Biochemist: The target is the bacterial protein YffB: MIRIYGIRNCDSMKKAFAWLDAHDVTYEFHDYKKHGIEPATLTRWLTRAARSELINTRGTTWRKLNDTDKTIDNDADAVALMAAHPSLIKRPVIDTEEGVLLVGFDAARYATALRGGQGE

The starting binder is a nanobody: EVQLLESGGGLVQPGGSLRLSCAASGFRVSKQPMSWVRQAPGKGPEWVSGITSGRGRTYYADSVQGRFTISRDNSKNTLYLQMNSLRAEDTAVYYCARFKHFNGGGEFPLDAIRSRGQGTLVTVSS

Structure prediction before any mutation:
């Protein structure tokens, strides 16, 4: 199962959906705005990615945080922050049951990771 | 080529039961999200029930929960809908549909339908 996480109406999400559809890759879409994100999912992602790879510090949500919230000393702090403010999470995120984690859309990385096994 | 062939529709009295079948070819029913979608006369399409790819988690519209059961037989490449306690409002053409994707929480968006069959008519009438 391939899961793609993010929000609708974002250019990188549109590119990711178009790539998946064009390559007949079946997926589950998880909308951060509708469903938030489970802390357990974020904890699992942090075993494979650095906090800086997952947290978007260039957007309005980050700029509105107070200094205490911006001080992230460990993974538990990062999980709590992202769960409270899902818009801070970079998008798209591809997460597969086979352990593939892709942050951001990149067609070459998608082709390598998601369709390397198109022997059918 | 992909084909979906629905069967099992007919005329039934309220409270009755029917079992719909969808014989699939050109793809594996276990590898794509599948649903039953119905369209009543003069109405738009309505999602009824879905089964996910892989392990096959099942989901139901509130209007059919507890009365309908979706299942599949991977060896026969066939999708089923068991319909019990049928009501007049269940009257519709029932379509078997395969999906490009589904959304979390068991949402099967109708604009994600990749293909569907020609449908089988279910009429629930006294």
């Amino acid at each position: 199962m391939i899961r793609i996480y993010g929000i609708r109406n974002c250019d990188s999400m549109k590119k990711a959906f178009a790539w998946l559809d064009a390559h007949d890759v079946t997926y589950e879409f998880h909308d951060y705005k509708k469903h938030g994100i489970e802390p357990a999912t974020l904890t699992r992602w942090l075993t494979r990615a650095a906090r800086s790879e997952l947290i978007n510090t260039r957007g309005t949500t980050w700029r509105k945080l107070n200094d205490t919230d911006k001080t992230i000393d460990n993974d538990a702090d990062a999980v709590a922050l992202m769960a409270a403010h899902p818009s801070l999470i970079k998008r798209p995120v591809i997460d597969t049951e086979e352990g593939v984690l892709l942050v951001g859309f990149d067609a070459a990385r998608y082709a390598t990771a998601l369709r390397g096994g198109q022997g059918e | 080529e992909v084909q979906l062939l629905e069967s099992g529709g007919g005329l039934v009295q309220p409270g009755g039961s029917l079992r719909l079948s969808c014989a699939a070819s050109g793809f594996r029913v276990s590898k794509q999200p599948m649903s039953w979608v119905r369209q009543a006369p003069g109405k738009g399409p309505e999602w009824v029930s879905g089964i996910t790819s892989g392990r096959g988690r099942t989901y139901y519209a509130d209007s059919v929960q507890g009365r309908f059961t979706i299942s599949r037989d991977n060896s026969k490449n066939t999708l089923y809908l068991q319909m019990n306690s049928l009501r007049a409002e269940d009257t519709a053409v029932y379509y078997c549909a395969r999906f490009k994707h589904f959304n979390g929480g068991g949402e099967f968006p109708l604009d994600a339908i990749r293909s569907r069959g020609q449908g089988t008519l279910v009429t629930v009438s006294s």

Where do they meet?

Structural biologist: The binder's CDR3 loop pairs backbone to backbone with a target strand running from Tyr27 to His30. Nearby, binder Pro33 rests against target Thr26, and binder Glu107 forms a salt bridge with target Lys34. Numbering is sequential along each chain, with no antibody scheme. These structures and all the outcomes are computed predictions, untested by experiment.

Biochemist: What does asparagine 103 to phenylalanine do in CDR3?

Structural biologist: It is predicted to destabilize the complex. Asn103 lies against target Phe29, so an aromatic partner seems plausible, but the variant has no reliable placement and its contacts can't be interpreted. The starting design stays.

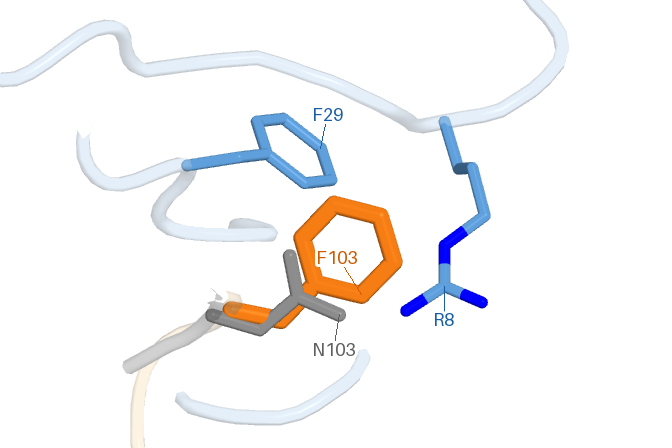
Asparagine 103 to phenylalanine, with the old side chain gray, the new one orange, and target Arg8 and Phe29 blue. Only one of the repeated predictions is pictured each time, with dashes for its possible hydrogen bonds; only those that persist from model to model count as bonds in the text.

Biochemist: And next door, glycine 104 to serine?

Structural biologist: That is predicted to stabilize the complex greatly. Glycine offers only backbone hydrogen bonds, to target Phe29 and His35. Serine keeps those, adds bonds to target Glu28, His30 and the Phe29 backbone, and nestles against His30. Its small hydroxyl seems well matched to this polar spot. This becomes the best design so far.

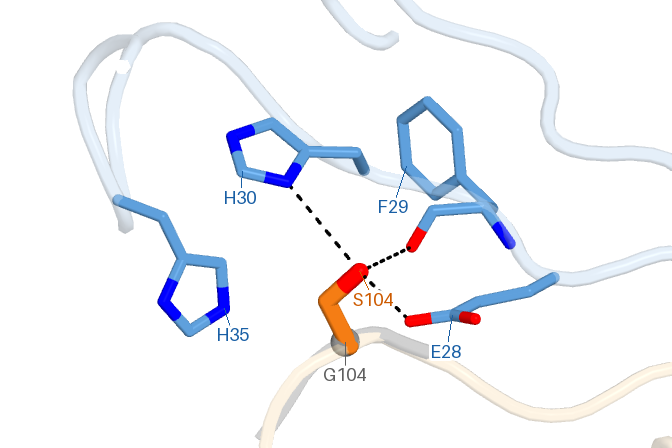
Glycine 104 to serine, with target Glu28, Phe29, His30 and His35.

Biochemist: With Ser104 in place, how does asparagine 103 to phenylalanine fare?

Structural biologist: It is expected to hurt badly. Asn103 now only brushes target Arg8, Glu28 and Phe29, whereas phenylalanine presses against Arg8 and Phe29. The added contact doesn't explain the loss, though the bulk may strain the loop.

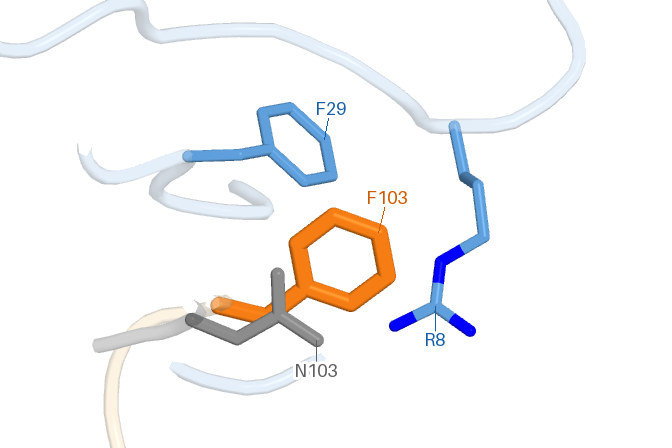
Asparagine 103 to phenylalanine, beside target Arg8 and Phe29.

Biochemist: What about histidine 101 to asparagine, also in CDR3?

Structural biologist: The substitution is predicted to destabilize the complex. Both residues hydrogen-bond to target Tyr27 and lie against it, and binder Lys100 even gains a salt bridge to target Asp21. Perhaps a small amide covers Tyr27 less well than a ring does.

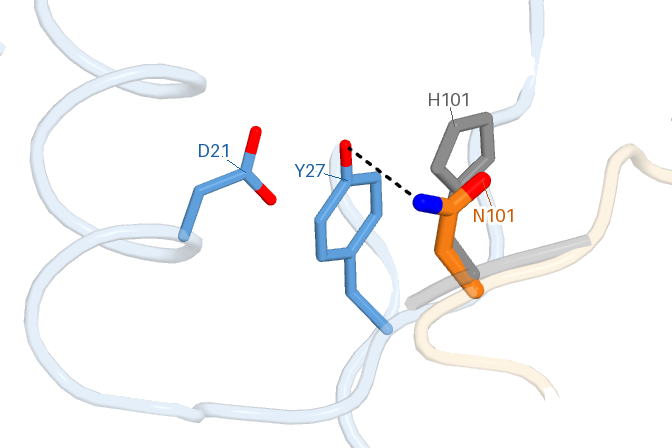
Histidine 101 to asparagine, with target Asp21 and Tyr27.

Biochemist: Over in CDR1, lysine 31 to asparagine?

Structural biologist: Predicted stability is essentially unchanged. Lysine's salt bridge to target Glu120 gives way to glancing contacts with target Thr26 and Gly119. Glu120 ends the chain and may be too mobile for that bridge to matter much. Lys31 stays.

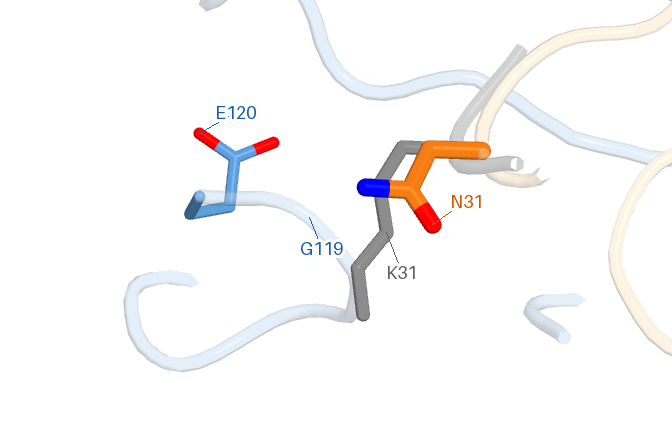
Lysine 31 to asparagine, near target Gly119 and Glu120.

Biochemist: Back in CDR3, what happens with phenylalanine 102 to proline?

Structural biologist: A large destabilization is predicted. Phe102 packs against target Met1 and Glu28 while its backbone bonds to target Tyr27 and Phe29. The variant finds no convincing position. Proline lacks an amide hydrogen and restricts the backbone, which probably spoils the strand pairing.

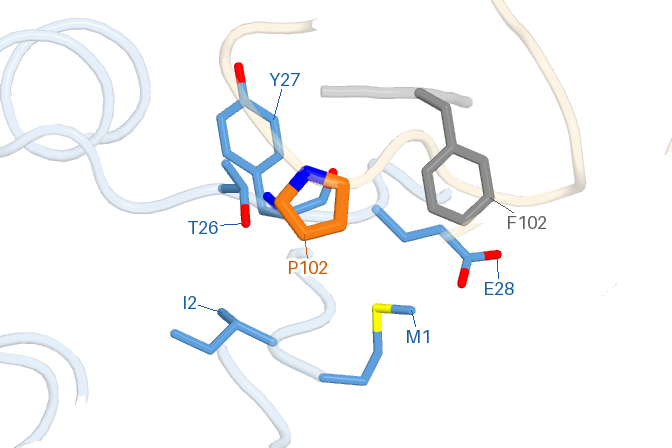
Phenylalanine 102 to proline, overlaid on the earlier design's pose, with target Met1, Tyr27 and Glu28.

Biochemist: And phenylalanine 102 to lysine?

Structural biologist: That too is expected to hurt severely, and the binder's placement is again uncertain. Lysine could make the backbone bonds and might complement target Glu28, so the two variants together suggest that the phenyl ring's packing matters in itself.

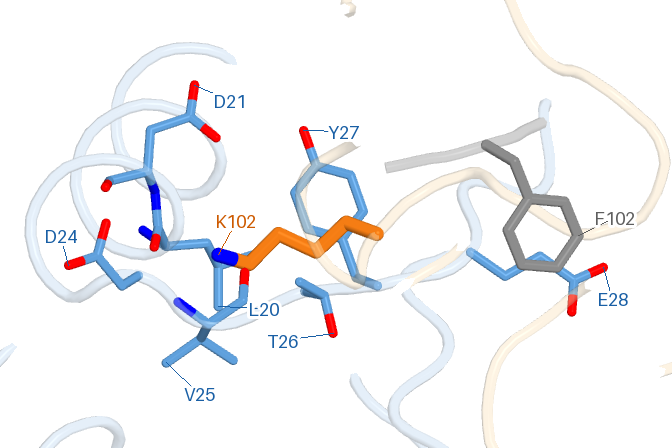
Phenylalanine 102 to lysine, overlaid on the earlier design's pose, with target residues including Thr26, Tyr27 and Glu28.

Biochemist: How does asparagine 103 to leucine compare with the best design so far?

Structural biologist: It is predicted to destabilize the complex strongly. Leucine settles against target Phe29 in place of asparagine's three light contacts. As with phenylalanine, hydrophobic packing apparently can't replace what asparagine offers, possibly a favorable loop shape.

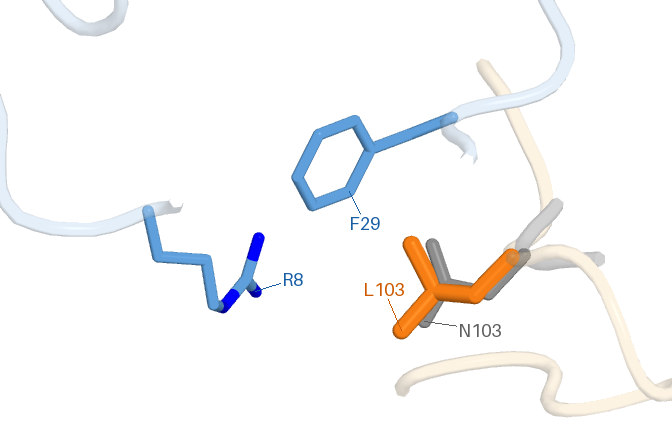
Asparagine 103 to leucine, with target Arg8 and Phe29.

Biochemist: What does threonine 52 to asparagine do in CDR2?

Structural biologist: It is expected to hurt. Thr52 just grazes target Met1, and asparagine makes no lasting target contact. Binder Ser104 also loses its hydrogen bond to target His30, so threonine may help indirectly by positioning CDR3.

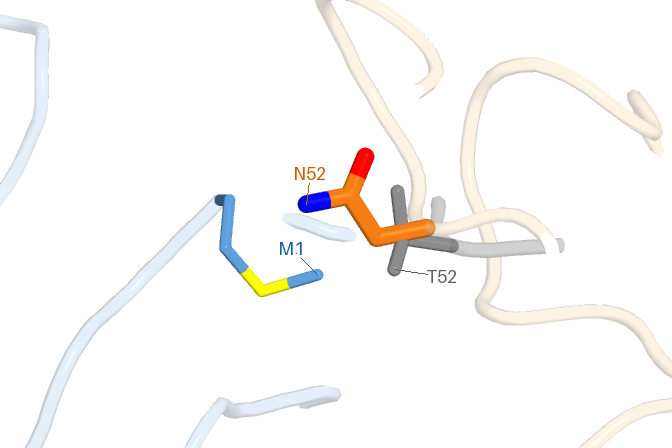
Threonine 52 to asparagine, near target Met1.

Biochemist: And serine 104 to aspartate?

Structural biologist: The prediction is a far less stable complex. Aspartate keeps the backbone pairing with target Phe29 and bonds to target His30 and His35, but loses serine's bond to target Glu28 and its extra bond to the Phe29 backbone. A negative charge beside Glu28 is probably repelled as well.

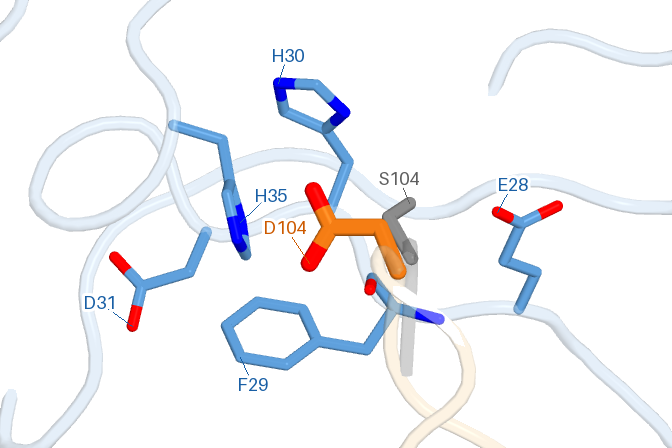
Serine 104 to aspartate, among target Glu28, Phe29, His30, Asp31 and His35.

Biochemist: What about glutamine 32 to tyrosine, in CDR1?

Structural biologist: This one is expected to help. Glutamine hardly reaches target Thr26, while tyrosine lies against target Asp24 and hydrogen-bonds to it. Binder Lys100 also gains a salt bridge to target Asp21 and a backbone hydrogen bond to Thr26, so the benefit may be partly indirect. Tyr32 joins Ser104 in the best design so far.

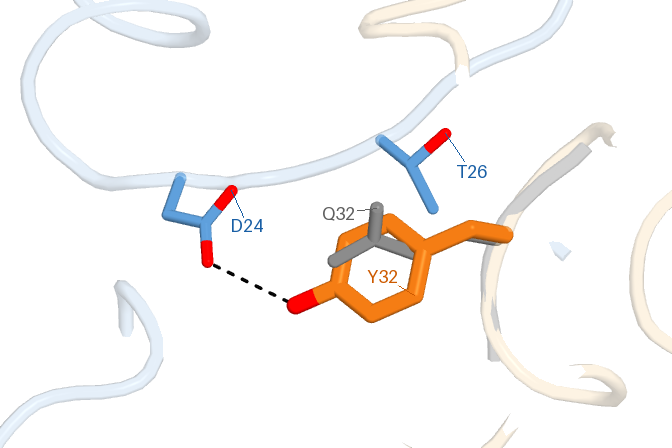
Glutamine 32 to tyrosine, with target Asp24 and Thr26.

Biochemist: How does glycine 105 to arginine turn out?

Structural biologist: It is predicted to destabilize the complex sharply. Gly105, in CDR3, only skims target His35, and the variant can't be placed with confidence. The loop may need glycine's flexibility or small size here.

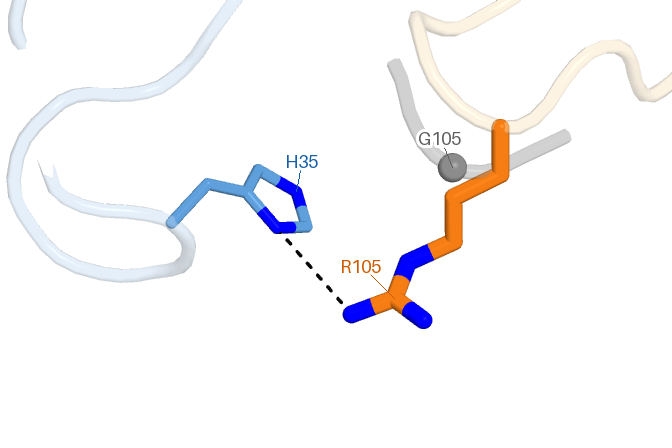
Glycine 105 to arginine, near target His35.

Biochemist: And histidine 101 to isoleucine?

Structural biologist: That is expected to hurt a great deal. Histidine both bonds to and rests on target Tyr27, while isoleucine yields no dependable arrangement. A branched aliphatic side chain may be a poor replacement for a flat ring.

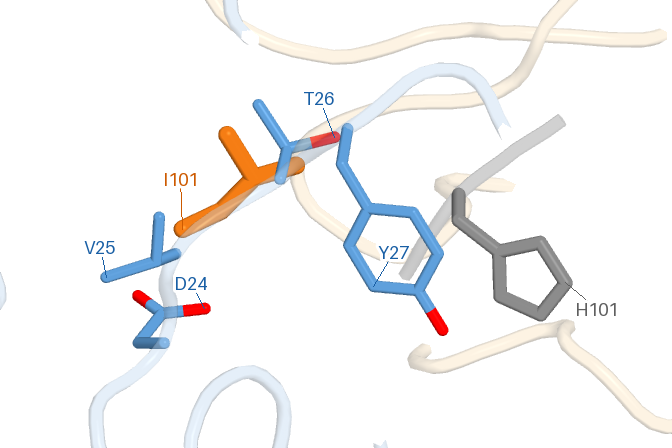
Histidine 101 to isoleucine, overlaid on the earlier design's pose, with target Asp24, Val25, Thr26 and Tyr27.

Biochemist: What comes of asparagine 103 to aspartate?

Structural biologist: It is predicted to destabilize the complex. A faint contact with target Arg8 becomes a salt bridge, and binder Tyr32 gains packing against target Thr26, so the contacts don't account for the result. Asn103 stays.

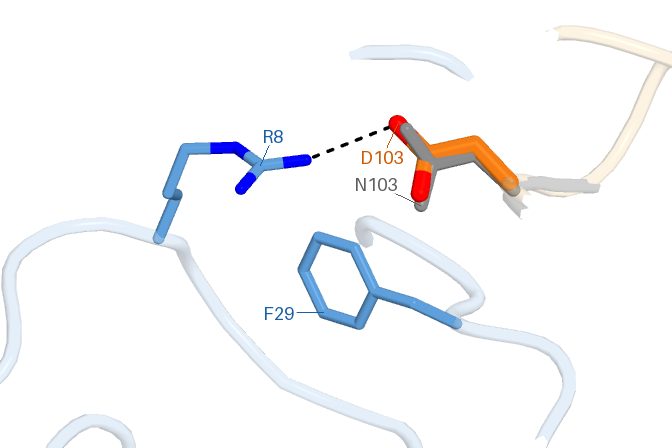
Asparagine 103 to aspartate, with target Arg8 and Phe29.

Biochemist: And histidine 101 to tyrosine?

Structural biologist: Tyrosine is predicted to stabilize the complex, and it is kept. It loses histidine's hydrogen bond to target Tyr27 but still packs there. Given the asparagine and isoleucine variants, aromatic surface seems to matter more than that bond. Elsewhere, target Thr26 gains a backbone hydrogen bond from binder Lys31 and packing from Tyr32, while losing its bond from Lys100. Binder Asn103 also gains a hydrogen bond to target Arg8.

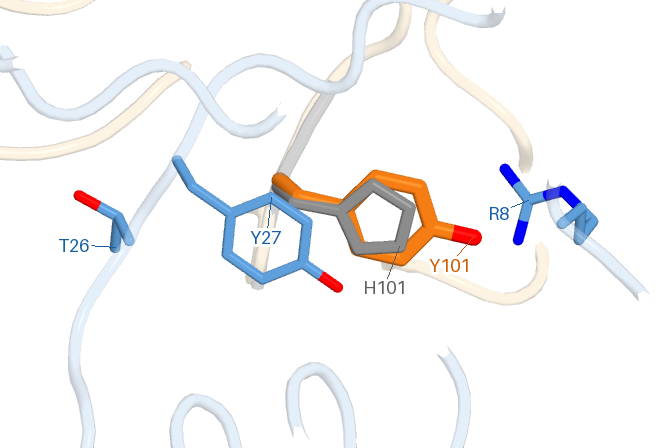
Histidine 101 to tyrosine, with target Arg8, Thr26 and Tyr27.

Biochemist: Where does that leave the binder?

Structural biologist: The best design overall combines glutamine 32 to tyrosine, histidine 101 to tyrosine and glycine 104 to serine: EVQLLESGGGLVQPGGSLRLSCAASGFRVSKYPMSWVRQAPGKGPEWVSGITSGRGRTYYADSVQGRFTISRDNSKNTLYLQMNSLRAEDTAVYYCARFKYFNSGGEFPLDAIRSRGQGTLVTVSS

Its complex is predicted to be far more stable than the starting one, with a confidently modelled interface. Binder Tyr32 now rests on target Thr26, and binder Arg114 forms salt bridges with target Asp21 and Asp24.

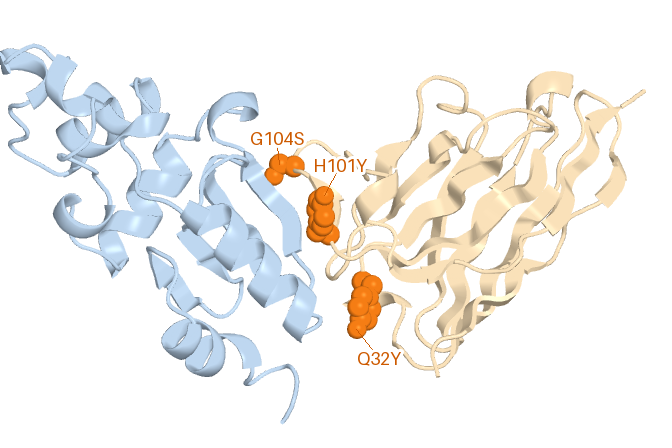
The whole final complex, with the target pale blue, the binder pale orange, and side chains that differ from the start as orange spheres.

Biochemist: So what does this target want from a binder?

Structural biologist: The predictions favor a CDR3 that pairs with the target strand through the backbones of binder positions 102 and 104. Around that pairing, they favor an aromatic ring at 101 against target Tyr27, phenylalanine at 102, a small neutral amide at 103, a small hydroxyl at 104 for target Glu28, and glycine at 105. Binder Tyr32 and Thr52 appear to lend support. Binder Lys100, Glu107 and Arg114 meet opposite charges, though no variant isolates their contributions.

The predictions disfavor proline or lysine at 102, asparagine or isoleucine at 101, hydrophobic bulk at 103, aspartate at 103 or 104, and arginine at 105. Extra packing or a new salt bridge is not enough by itself to improve predicted binding.